# Nanobody substitutions against a HigA antidote protein

A glutamate on one helix of the target, a HigA family addiction module antidote protein, drew hydrogen bonds from both CDR2 and CDR3 of the starting nanobody. All structures and outcomes here were predicted by a model, not measured.

Target sequence: MRTLGYVTPGDVLREEFLEPLAISGRQLARDIGVAPNRISQLLKGERSVTAETALLLAKRFETSPEFWLNLQNSHDLEKARDKLSASGLSFPEWGPHSSVL

Starting binder: QVQLQESGGGLEQAGDSLRLSCAASGLTPRFYADGWFRQAPGKEREFVAYISSAGALIYYTNSVKGRFTISRDNAKNTVYLQMNSLKPEDTAVYYCARQLKYSDYDEESLYDYWGQGTQVTVSS

A model of the two together, with the target as the first chain:
């Protein structure tokens, strides 16, 4: 289980989907019709989940597209918070980001 | 069909600990996640904690971070909520719930199955 401050969408893809299903990144790329490099970069945390990728993953794994986009948003917010807090800013505690309008 | 049953609720003093269990039975879906919600008297039910089936993704509501820990034992098909440093504000009926399709973790309408609830009461 990952306990660091920000889990990437790639970590979730690997640990919740690819590993339990015994699917390689190359097989996933074939299944959803994208270049293998896009999947490898996503798994390494070097590529963000776009709306297109969220739709493709949602279809392949029967999630909502918002599942993937919310993972990306949560990761980006935590990363930005860490960066800005290192520069001396503080932030209030907001609730979970539960409702997407 | 999935059935969920909570256990472990009770009366505690502030500062004490309590562990809730949620035993699931029935068909085990391929993709699922579990959550704990709570409802205090006169309040709306609120999200407490979430865990994905492999445990890679865990969320907590802010008021319980650092005090509560969600975990799972997939061999027993059971989810746990370890509640430390209990406060009177934690008094509520606690529900476990299961989501058969990964989606928003804190939206109760996106959970497909619910337990009957277990009462937790914390006196000062």
């Amino acid at each position: 289980m990952r306990t660091l401050g920000y889990v990437t969408p790639g970590d979730v893809l690997r640990e919740e989907f690819l590993e339990p299903l015994a699917i390689s990144g190359r097989q996933l790329a074939r299944d959803i019709g994208v270049a293998p490099n896009r999947i490898s970069q996503l798994l390494k945390g070097e590529r963000s989940v776009t709306a297109e990728t969220a739709l493709l993953l949602a279809k392949r794994f029967e999630t909502s597209p918002e599942f993937w986009l919310n993972l990306q948003n949560s990761h980006d917010l935590e990363k930005a918070r860490d960066k800005l807090s290192a520069s001396g800013l503080s932030f209030p505690e907001w609730g979970p980001h539960s409702s997407v309008l | 069909q999935v059935q969920l049953q909570e256990s472990g609720g009770g009366l505690e003093q502030a500062g004490d600990s309590l562990r809730l269990s949620c035993a699931a039975s029935g068909l085990t879906p391929r993709f699922y996640a579990d959550g704990w919600f709570r409802q205090a008297p006169g309040k709306e039910r609120e999200f407490v904690a979430y865990i994905s089936s492999a445990g890679a993704l865990i969320y907590y509501t802010n008021s319980v971070k650092g005090r509560f820990t969600i975990s799972r034992d997939n061999a027993k098909n059971t989810v746990y909520l370890q509640m430390n440093s209990l406060k009177p504000e934690d008094t509520a009926v606690y529900y476990c719930a299961r989501q058969l399709k990964y989606s928003d973790y804190d939206e109760e309408s996106l959970y497909d199955y619910w337990g009957q609830g277990t009462q937790v009461t914390v006196s000062s």

Numbering runs sequentially along each chain, not by an antibody scheme. Residues belong to the binder unless marked as the target's.

## Alanine 54 to glycine, serine 103 to glycine, aspartate 106 to asparagine

Ala54 packed against that glutamate, target Glu16, while Ser103 grazed target Ser64 and Phe67, and Asp106 grazed target His97. Following these substitutions, predicted binding was weaker. Gly54 kept a backbone hydrogen bond but lost the packing, and Ser53 lost its bonds to target Glu16, suggesting a looser CDR2.

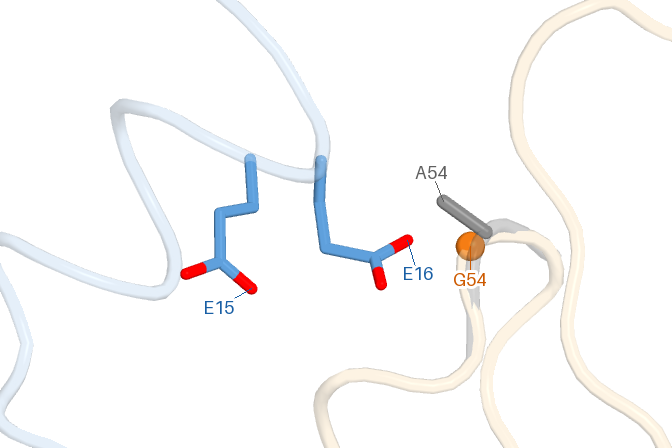
Alanine 54 to glycine beside target Glu15 and Glu16, with the old side chain gray, the new orange and target residues blue. In every panel, a dashed line is a polar contact in that particular model; a bond that most other predictions lack is treated as absent in the text.

## Serine 103 to aspartate

Ser103 only brushed target Ser64 and Phe67. When aspartate was introduced, the modelled complex was weaker. Asp103 found no steady partner, and neighboring Tyr102 lost its backbone bond to target Ser64, a plausible cause.

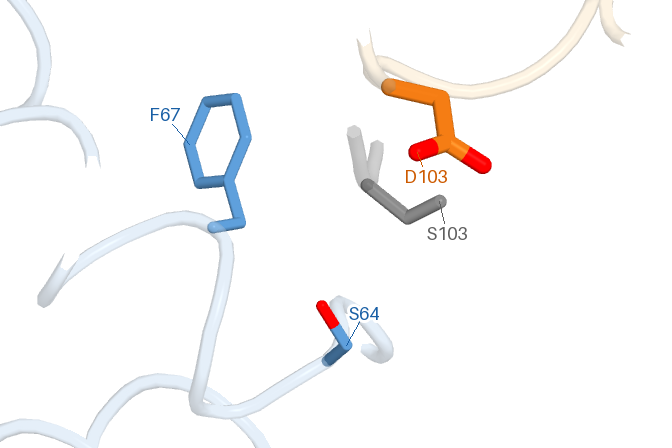
Serine 103 to aspartate near target Ser64 and Phe67.

## Aspartate 106 to glutamate

Asp106 lightly touched target His97. With glutamate there, binding dropped, per the model. Glu106 made no lasting contact, and the cost may have been indirect: Asp104 lost its bond to target Asn70, and Ser53 its backbone bond to target Glu16.

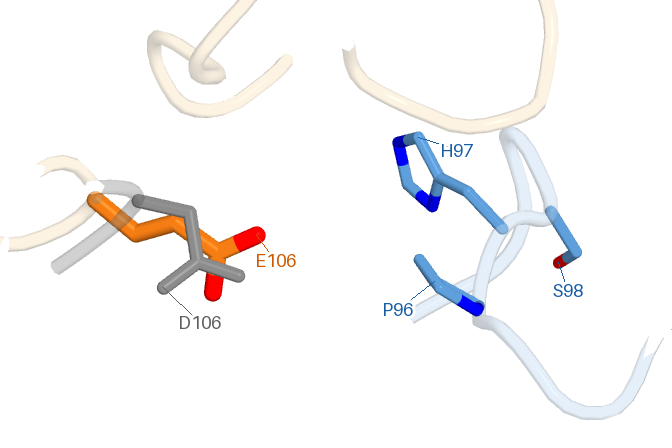
Aspartate 106 to glutamate near target Pro96, His97 and Ser98.

## Serine 53 to asparagine

Ser53 bonded to target Glu16 through both backbone and side chain. The predicted outcome was a gain of affinity, making this the best design so far. Asn53 kept only the backbone bond, but Arg30 gained a bond to the backbone of target Pro20 and Tyr102 packed against target Glu16, so the benefit may have arisen nearby.

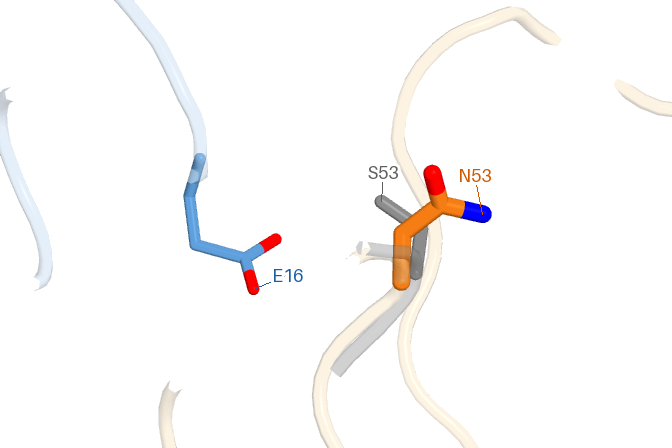
Serine 53 to asparagine beside target Glu16.

## Alanine 54 to leucine, serine 103 to aspartate, glutamate 107 to arginine

Ala54 had a backbone bond to target Glu16, Ser103 skimmed the surface, and Glu107 had no steady partner. Following these substitutions, the binder was predicted to bind more strongly, and all were carried forward. Leu54 packed against target Glu16 and Pro20, while Asp103 bonded to target Ser64 despite the like charge of target Glu66 nearby. Either contact may have helped, although Asp103 alone had fared worse.

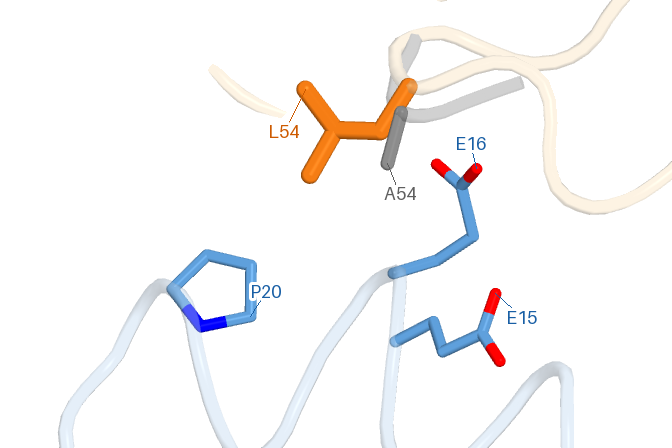
Alanine 54 to leucine near target Glu15, Glu16 and Pro20.

## Tyrosine 59 to lysine, aspartate 103 to glutamate

Tyr59 rested on target Ser74, and Asp103 bonded to target Ser64. When both were replaced, the computed complex was weaker. The binder shifted and Lys59 bonded to target Ser74, perhaps too little to offset the lost ring packing and the longer Glu103's failure to bond to target Ser64.

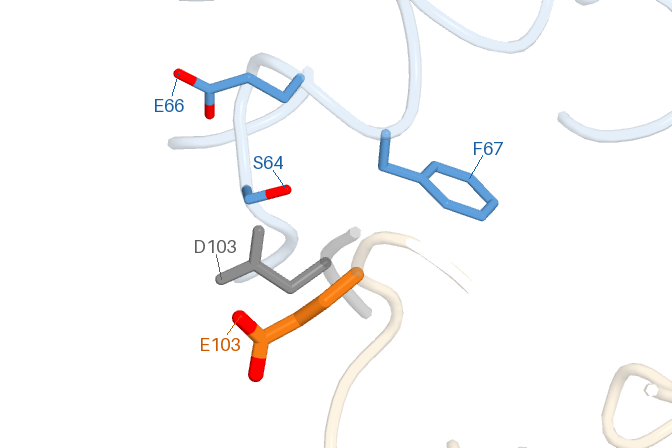
Aspartate 103 to glutamate near target Ser64, Glu66 and Phe67.

## Asparagine 53 to serine

Asn53 held target Glu16 through its backbone. Serine was tried again, and predicted binding fell. A side-chain bond replaced the backbone one, which may have been the more useful of the two.

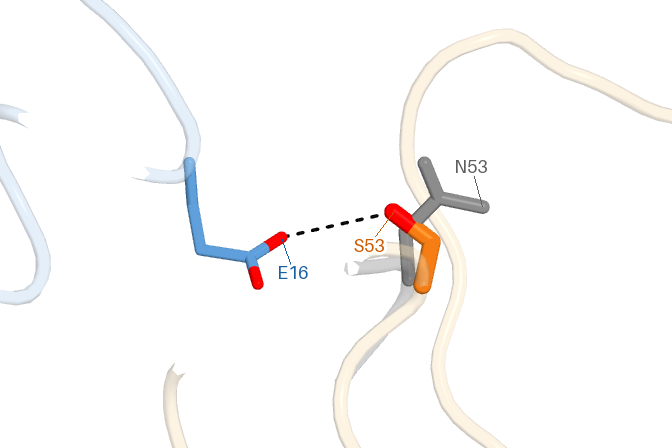
Asparagine 53 to serine beside target Glu16.

## Arginine 30 to serine, tyrosine 59 to arginine, aspartate 103 to proline

Arg30 engaged target Pro20 and Leu21, Tyr59 lay against target Ser74, and Asp103 bonded to target Ser64. The prediction was a large loss of affinity. In a shifted pose, all these contacts faded or vanished, as did Tyr102's backbone bond to target Ser64. Proline may have distorted CDR3, but its effect was not isolated.

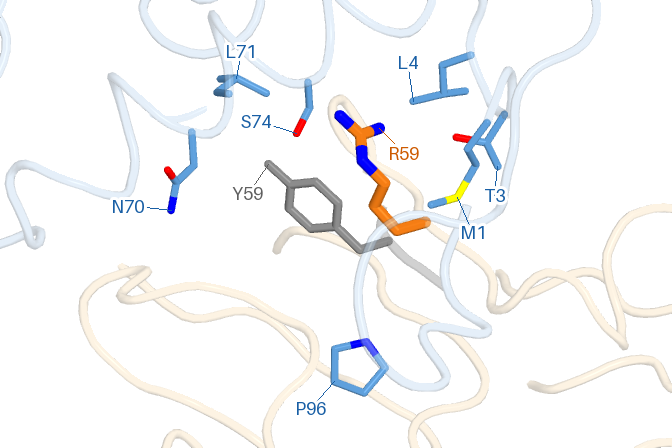
Tyrosine 59 to arginine near target Leu4, Leu71 and Ser74.

## Asparagine 53 to serine, tyrosine 59 to asparagine, tyrosine 102 to leucine

Asn53 and Tyr102 bonded to target Glu16, and Tyr59 touched target Ser74. Tyr102 also lay against target Phe17, Thr63 and Phe67. Following these substitutions, predicted binding was stronger, giving a new best design so far.

Leu102 preserved the packing on that largely hydrophobic patch and the backbone bond to target Ser64, while Ser53 bonded to target Glu16 through backbone and side chain. Leu57 and Asn59 settled against target Leu4, and Ile58 paired backbone to backbone with target Arg2 and Leu4. This strand-like pairing plausibly outweighed the hydrogen bonds lost at positions 55, 102 and 104.

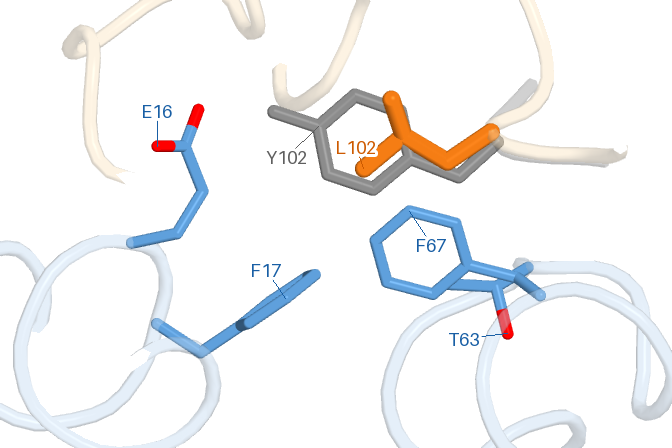
Tyrosine 102 to leucine among target Glu16, Phe17, Thr63 and Phe67.

## Alanine 56 to serine, leucine 102 to tyrosine, aspartate 103 to serine

Ala56 sat against target Glu15 and Glu16, Leu102 covered the hydrophobic patch, and Asp103 bonded to target Ser64. With the substitutions introduced, the modelled complex was weaker. Ser56 and Tyr102 added bonds to target Glu16, while Ser103 lost the bond to target Ser64. The new bonds may not have repaid the cost of stripping water from their hydroxyls.

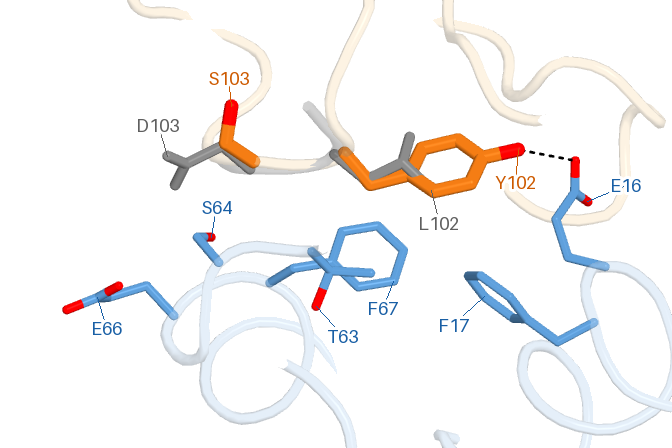
Leucine 102 to tyrosine and aspartate 103 to serine near target Glu16, Ser64 and Phe67.

## Leucine 57 to glutamate, aspartate 106 to proline

Leu57 nestled against target Leu4, Phe67 and Leu71, and Asp106 grazed target Pro96. Binding dropped sharply, per the model. The variant could not be placed reliably. A charge among hydrophobic residues was a likely cause, though proline may also have strained CDR3.

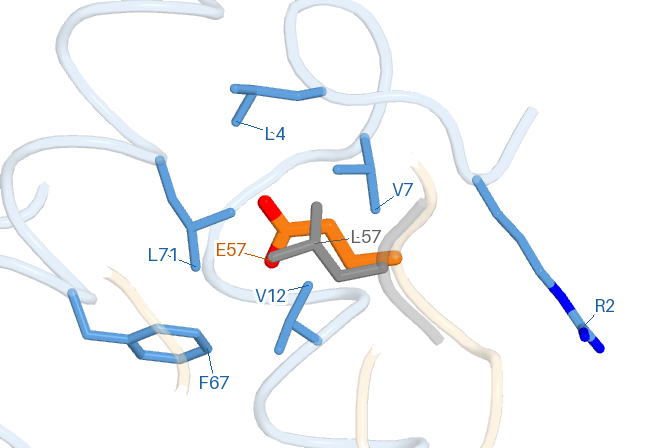
Leucine 57 to glutamate, overlaid on the earlier design's pose, near target Leu4, Phe67 and Leu71.

## Isoleucine 58 to threonine, aspartate 106 to tyrosine

Ile58 paired with the backbone of target Arg2 and Leu4, while Asp106 brushed target Pro96. The predicted outcome was a large loss of affinity. Tyr106 reached target His97, but positions 57 to 59 all let go of target Leu4, probably the greater effect.

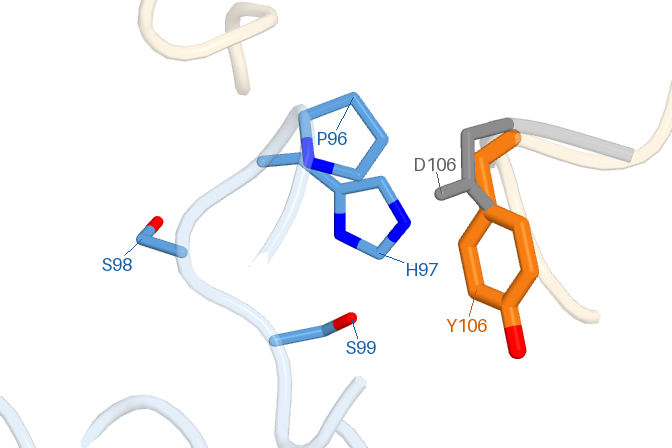
Aspartate 106 to tyrosine near target Pro96 and His97.

## Serine 52 to glycine, alanine 56 to glutamate, aspartate 103 to tyrosine

Ser52 and Ala56 bonded to target Glu16, and Asp103 to target Ser64. Following these substitutions, predicted binding was far weaker. No dependable pose emerged, though repulsion between Glu56 and target Glu15 and Glu16 was a reasonable suspect.

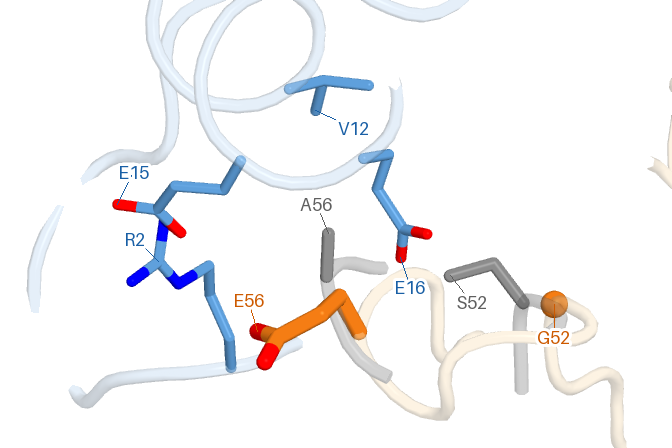
Alanine 56 to glutamate and serine 52 to glycine near target Glu15 and Glu16.

## Leucine 54 to phenylalanine, asparagine 59 to glutamine, leucine 102 to lysine

Leu54 touched target Glu16 and Pro20, Asn59 met target Leu4, and Leu102 covered the hydrophobic patch. When all were replaced, the computed complex was much weaker. The binder sat differently, with Lys102 salt-bridged to target Glu16 and Phe54 reaching target Val7, Val12 and Leu71. These contacts apparently could not replace Leu102's packing.

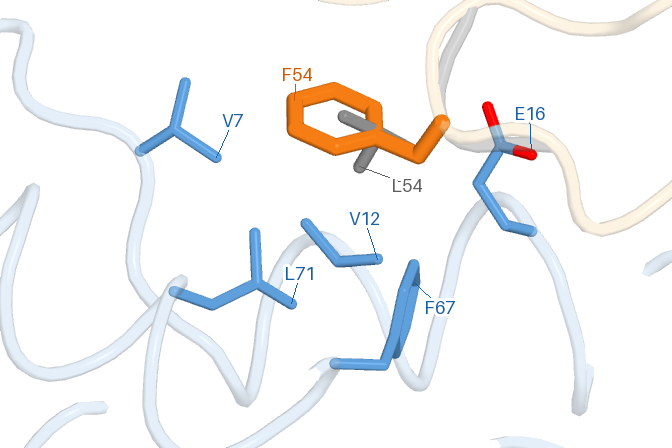
Leucine 54 to phenylalanine near target Val7, Val12 and Leu71, with the earlier binder overlaid on the variant's pose.

## Alanine 56 to leucine, leucine 102 to threonine, tyrosine 105 to phenylalanine

Ala56 lay against target Glu15 and Glu16, Leu102 against the hydrophobic patch, and Tyr105 against target Leu4. Modelled binding fell steeply for this variant. Its placement was uncertain, but Leu56 may have crowded the CDR2 turn while Thr102 underfilled the patch.

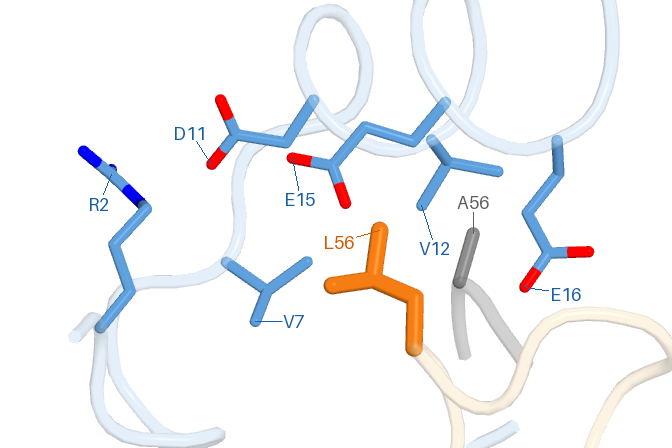
Alanine 56 to leucine near target Val12, Glu15 and Glu16.

## Leucine 54 to isoleucine, glycine 55 to tyrosine, tyrosine 105 to arginine

Leu54 packed against target Glu16 and Pro20, Gly55 skimmed target Arg2 and Glu16, and Tyr105 touched target Leu4. A large loss of affinity was predicted. No trustworthy pose was available to explain it, although tight turns often depend on glycine's flexibility.

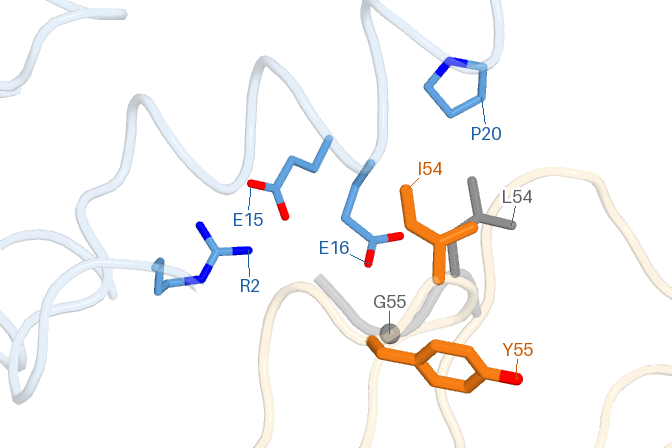
Leucine 54 to isoleucine and glycine 55 to tyrosine near target Arg2, Glu16 and Pro20.

## Leucine 54 to valine, aspartate 104 to tryptophan, glutamate 108 to methionine

Leu54 rested on target Glu16 and Pro20, Asp104 grazed target Glu66 and Asn70, and Glu108 had no steady partner. Following these substitutions, predicted binding was about as strong as before, and they were not kept. Val54 preserved leucine's contacts, and Trp104 packed against target Leu4, Phe67, Asn70 and Leu71. The contacts did not explain why this brought no gain.

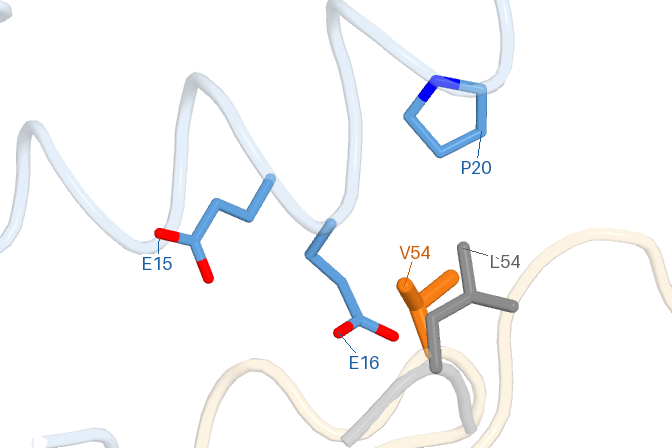
Leucine 54 to valine near target Glu15, Glu16 and Pro20.

## Leucine 54 to alanine, aspartate 104 to tyrosine

Leu54 still covered target Glu16 and Pro20, and Asp104 scarcely reached target Glu66 and Asn70. When this pair was introduced, the modelled complex was tighter, and both were kept. Ala54 gave up target Pro20, Gly55 regained its backbone bond to target Glu16, and Tyr104 packed against target Glu66 and Asn70. Trading an acid for a ring beside a target glutamate may have helped, as may a less crowded turn.

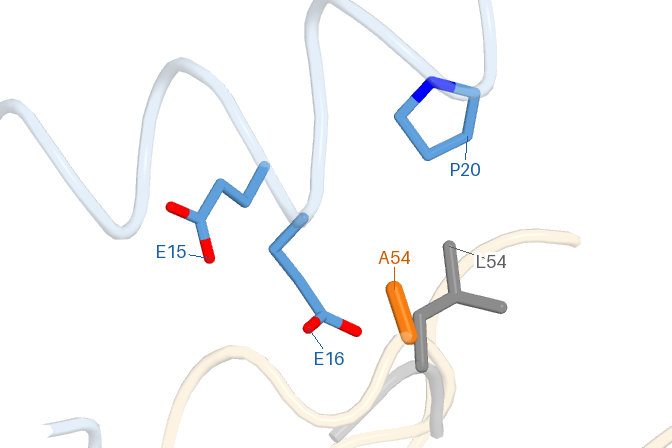
Leucine 54 to alanine near target Glu15, Glu16 and Pro20.

## Phenylalanine 31 to tryptophan, leucine 102 to tyrosine, glutamate 108 to tryptophan

Phe31 lay on target Phe17 and Leu21, Leu102 shared target Phe17, and Glu108 made no lasting contact. Binding dropped sharply, per the model. Trp31 and Tyr102 added contacts with target Glu16, but the binder shifted, parting Leu57 from target Leu4 and breaking Ile58's bond to target Arg2. The larger rings may have levered CDR2 out of place.

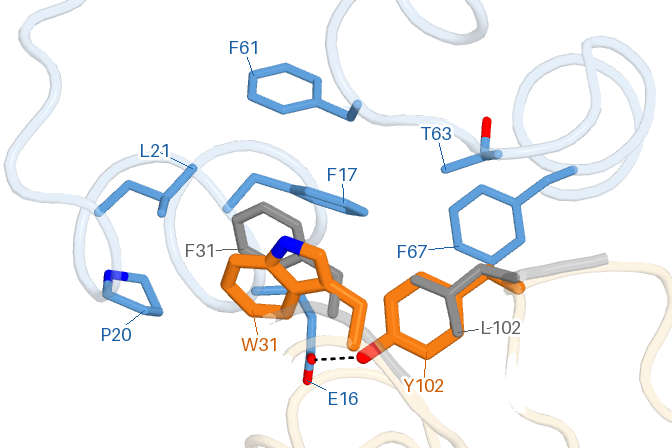
Leucine 102 to tyrosine and phenylalanine 31 to tryptophan near target Glu16, Phe17 and Leu21.

## The final design and what the predictions favored

The best design overall carried tyrosine 59 to asparagine, tyrosine 102 to leucine, serine 103 to aspartate, aspartate 104 to tyrosine and glutamate 107 to arginine. It was predicted to bind far better than the start, with a confidently modelled interface.

Final binder: QVQLQESGGGLEQAGDSLRLSCAASGLTPRFYADGWFRQAPGKEREFVAYISSAGALINYTNSVKGRFTISRDNAKNTVYLQMNSLKPEDTAVYYCARQLKLDYYDRESLYDYWGQGTQVTVSS

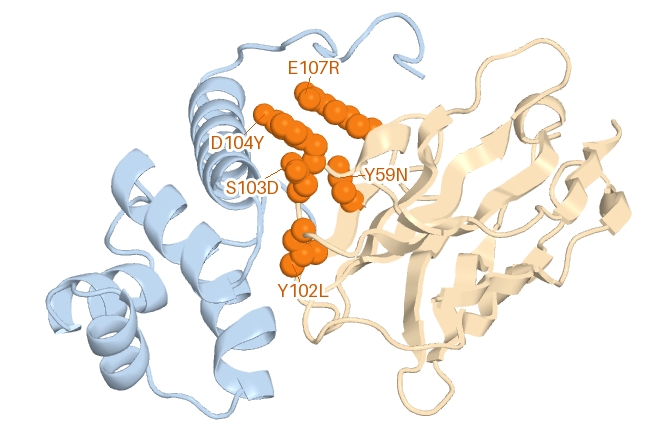
The final complex, with the target pale blue, the binder pale orange and side chains that differ from the start as orange spheres.

The predictions favored a compact turn at positions 52 to 56, surrounding target Glu16 with backbone and serine hydrogen bonds. Position 54 accepted alanine, valine or leucine, while Gly55 and Ala56 stayed small. Hydrophobic contact came from Phe31 on target Phe17 and Leu21, Leu102 on target Phe17 and Phe67, and Leu57 on target Leu4, Phe67 and Leu71. At the edges, Arg30 held target Pro20, Ile58 paired with the target's N-terminal backbone, and Tyr104 lay on target Glu66 and Asn70. The preferred residues at 53 and 103 appeared to depend on their surroundings.

Most substitutions came in groups, so the cautions are inferences. The predictions disfavored charge at 57 or 102, bulk at 55 or 56, larger rings at 31 and 102 together, and new contacts gained at the expense of the backbone pairing at 58 and 102.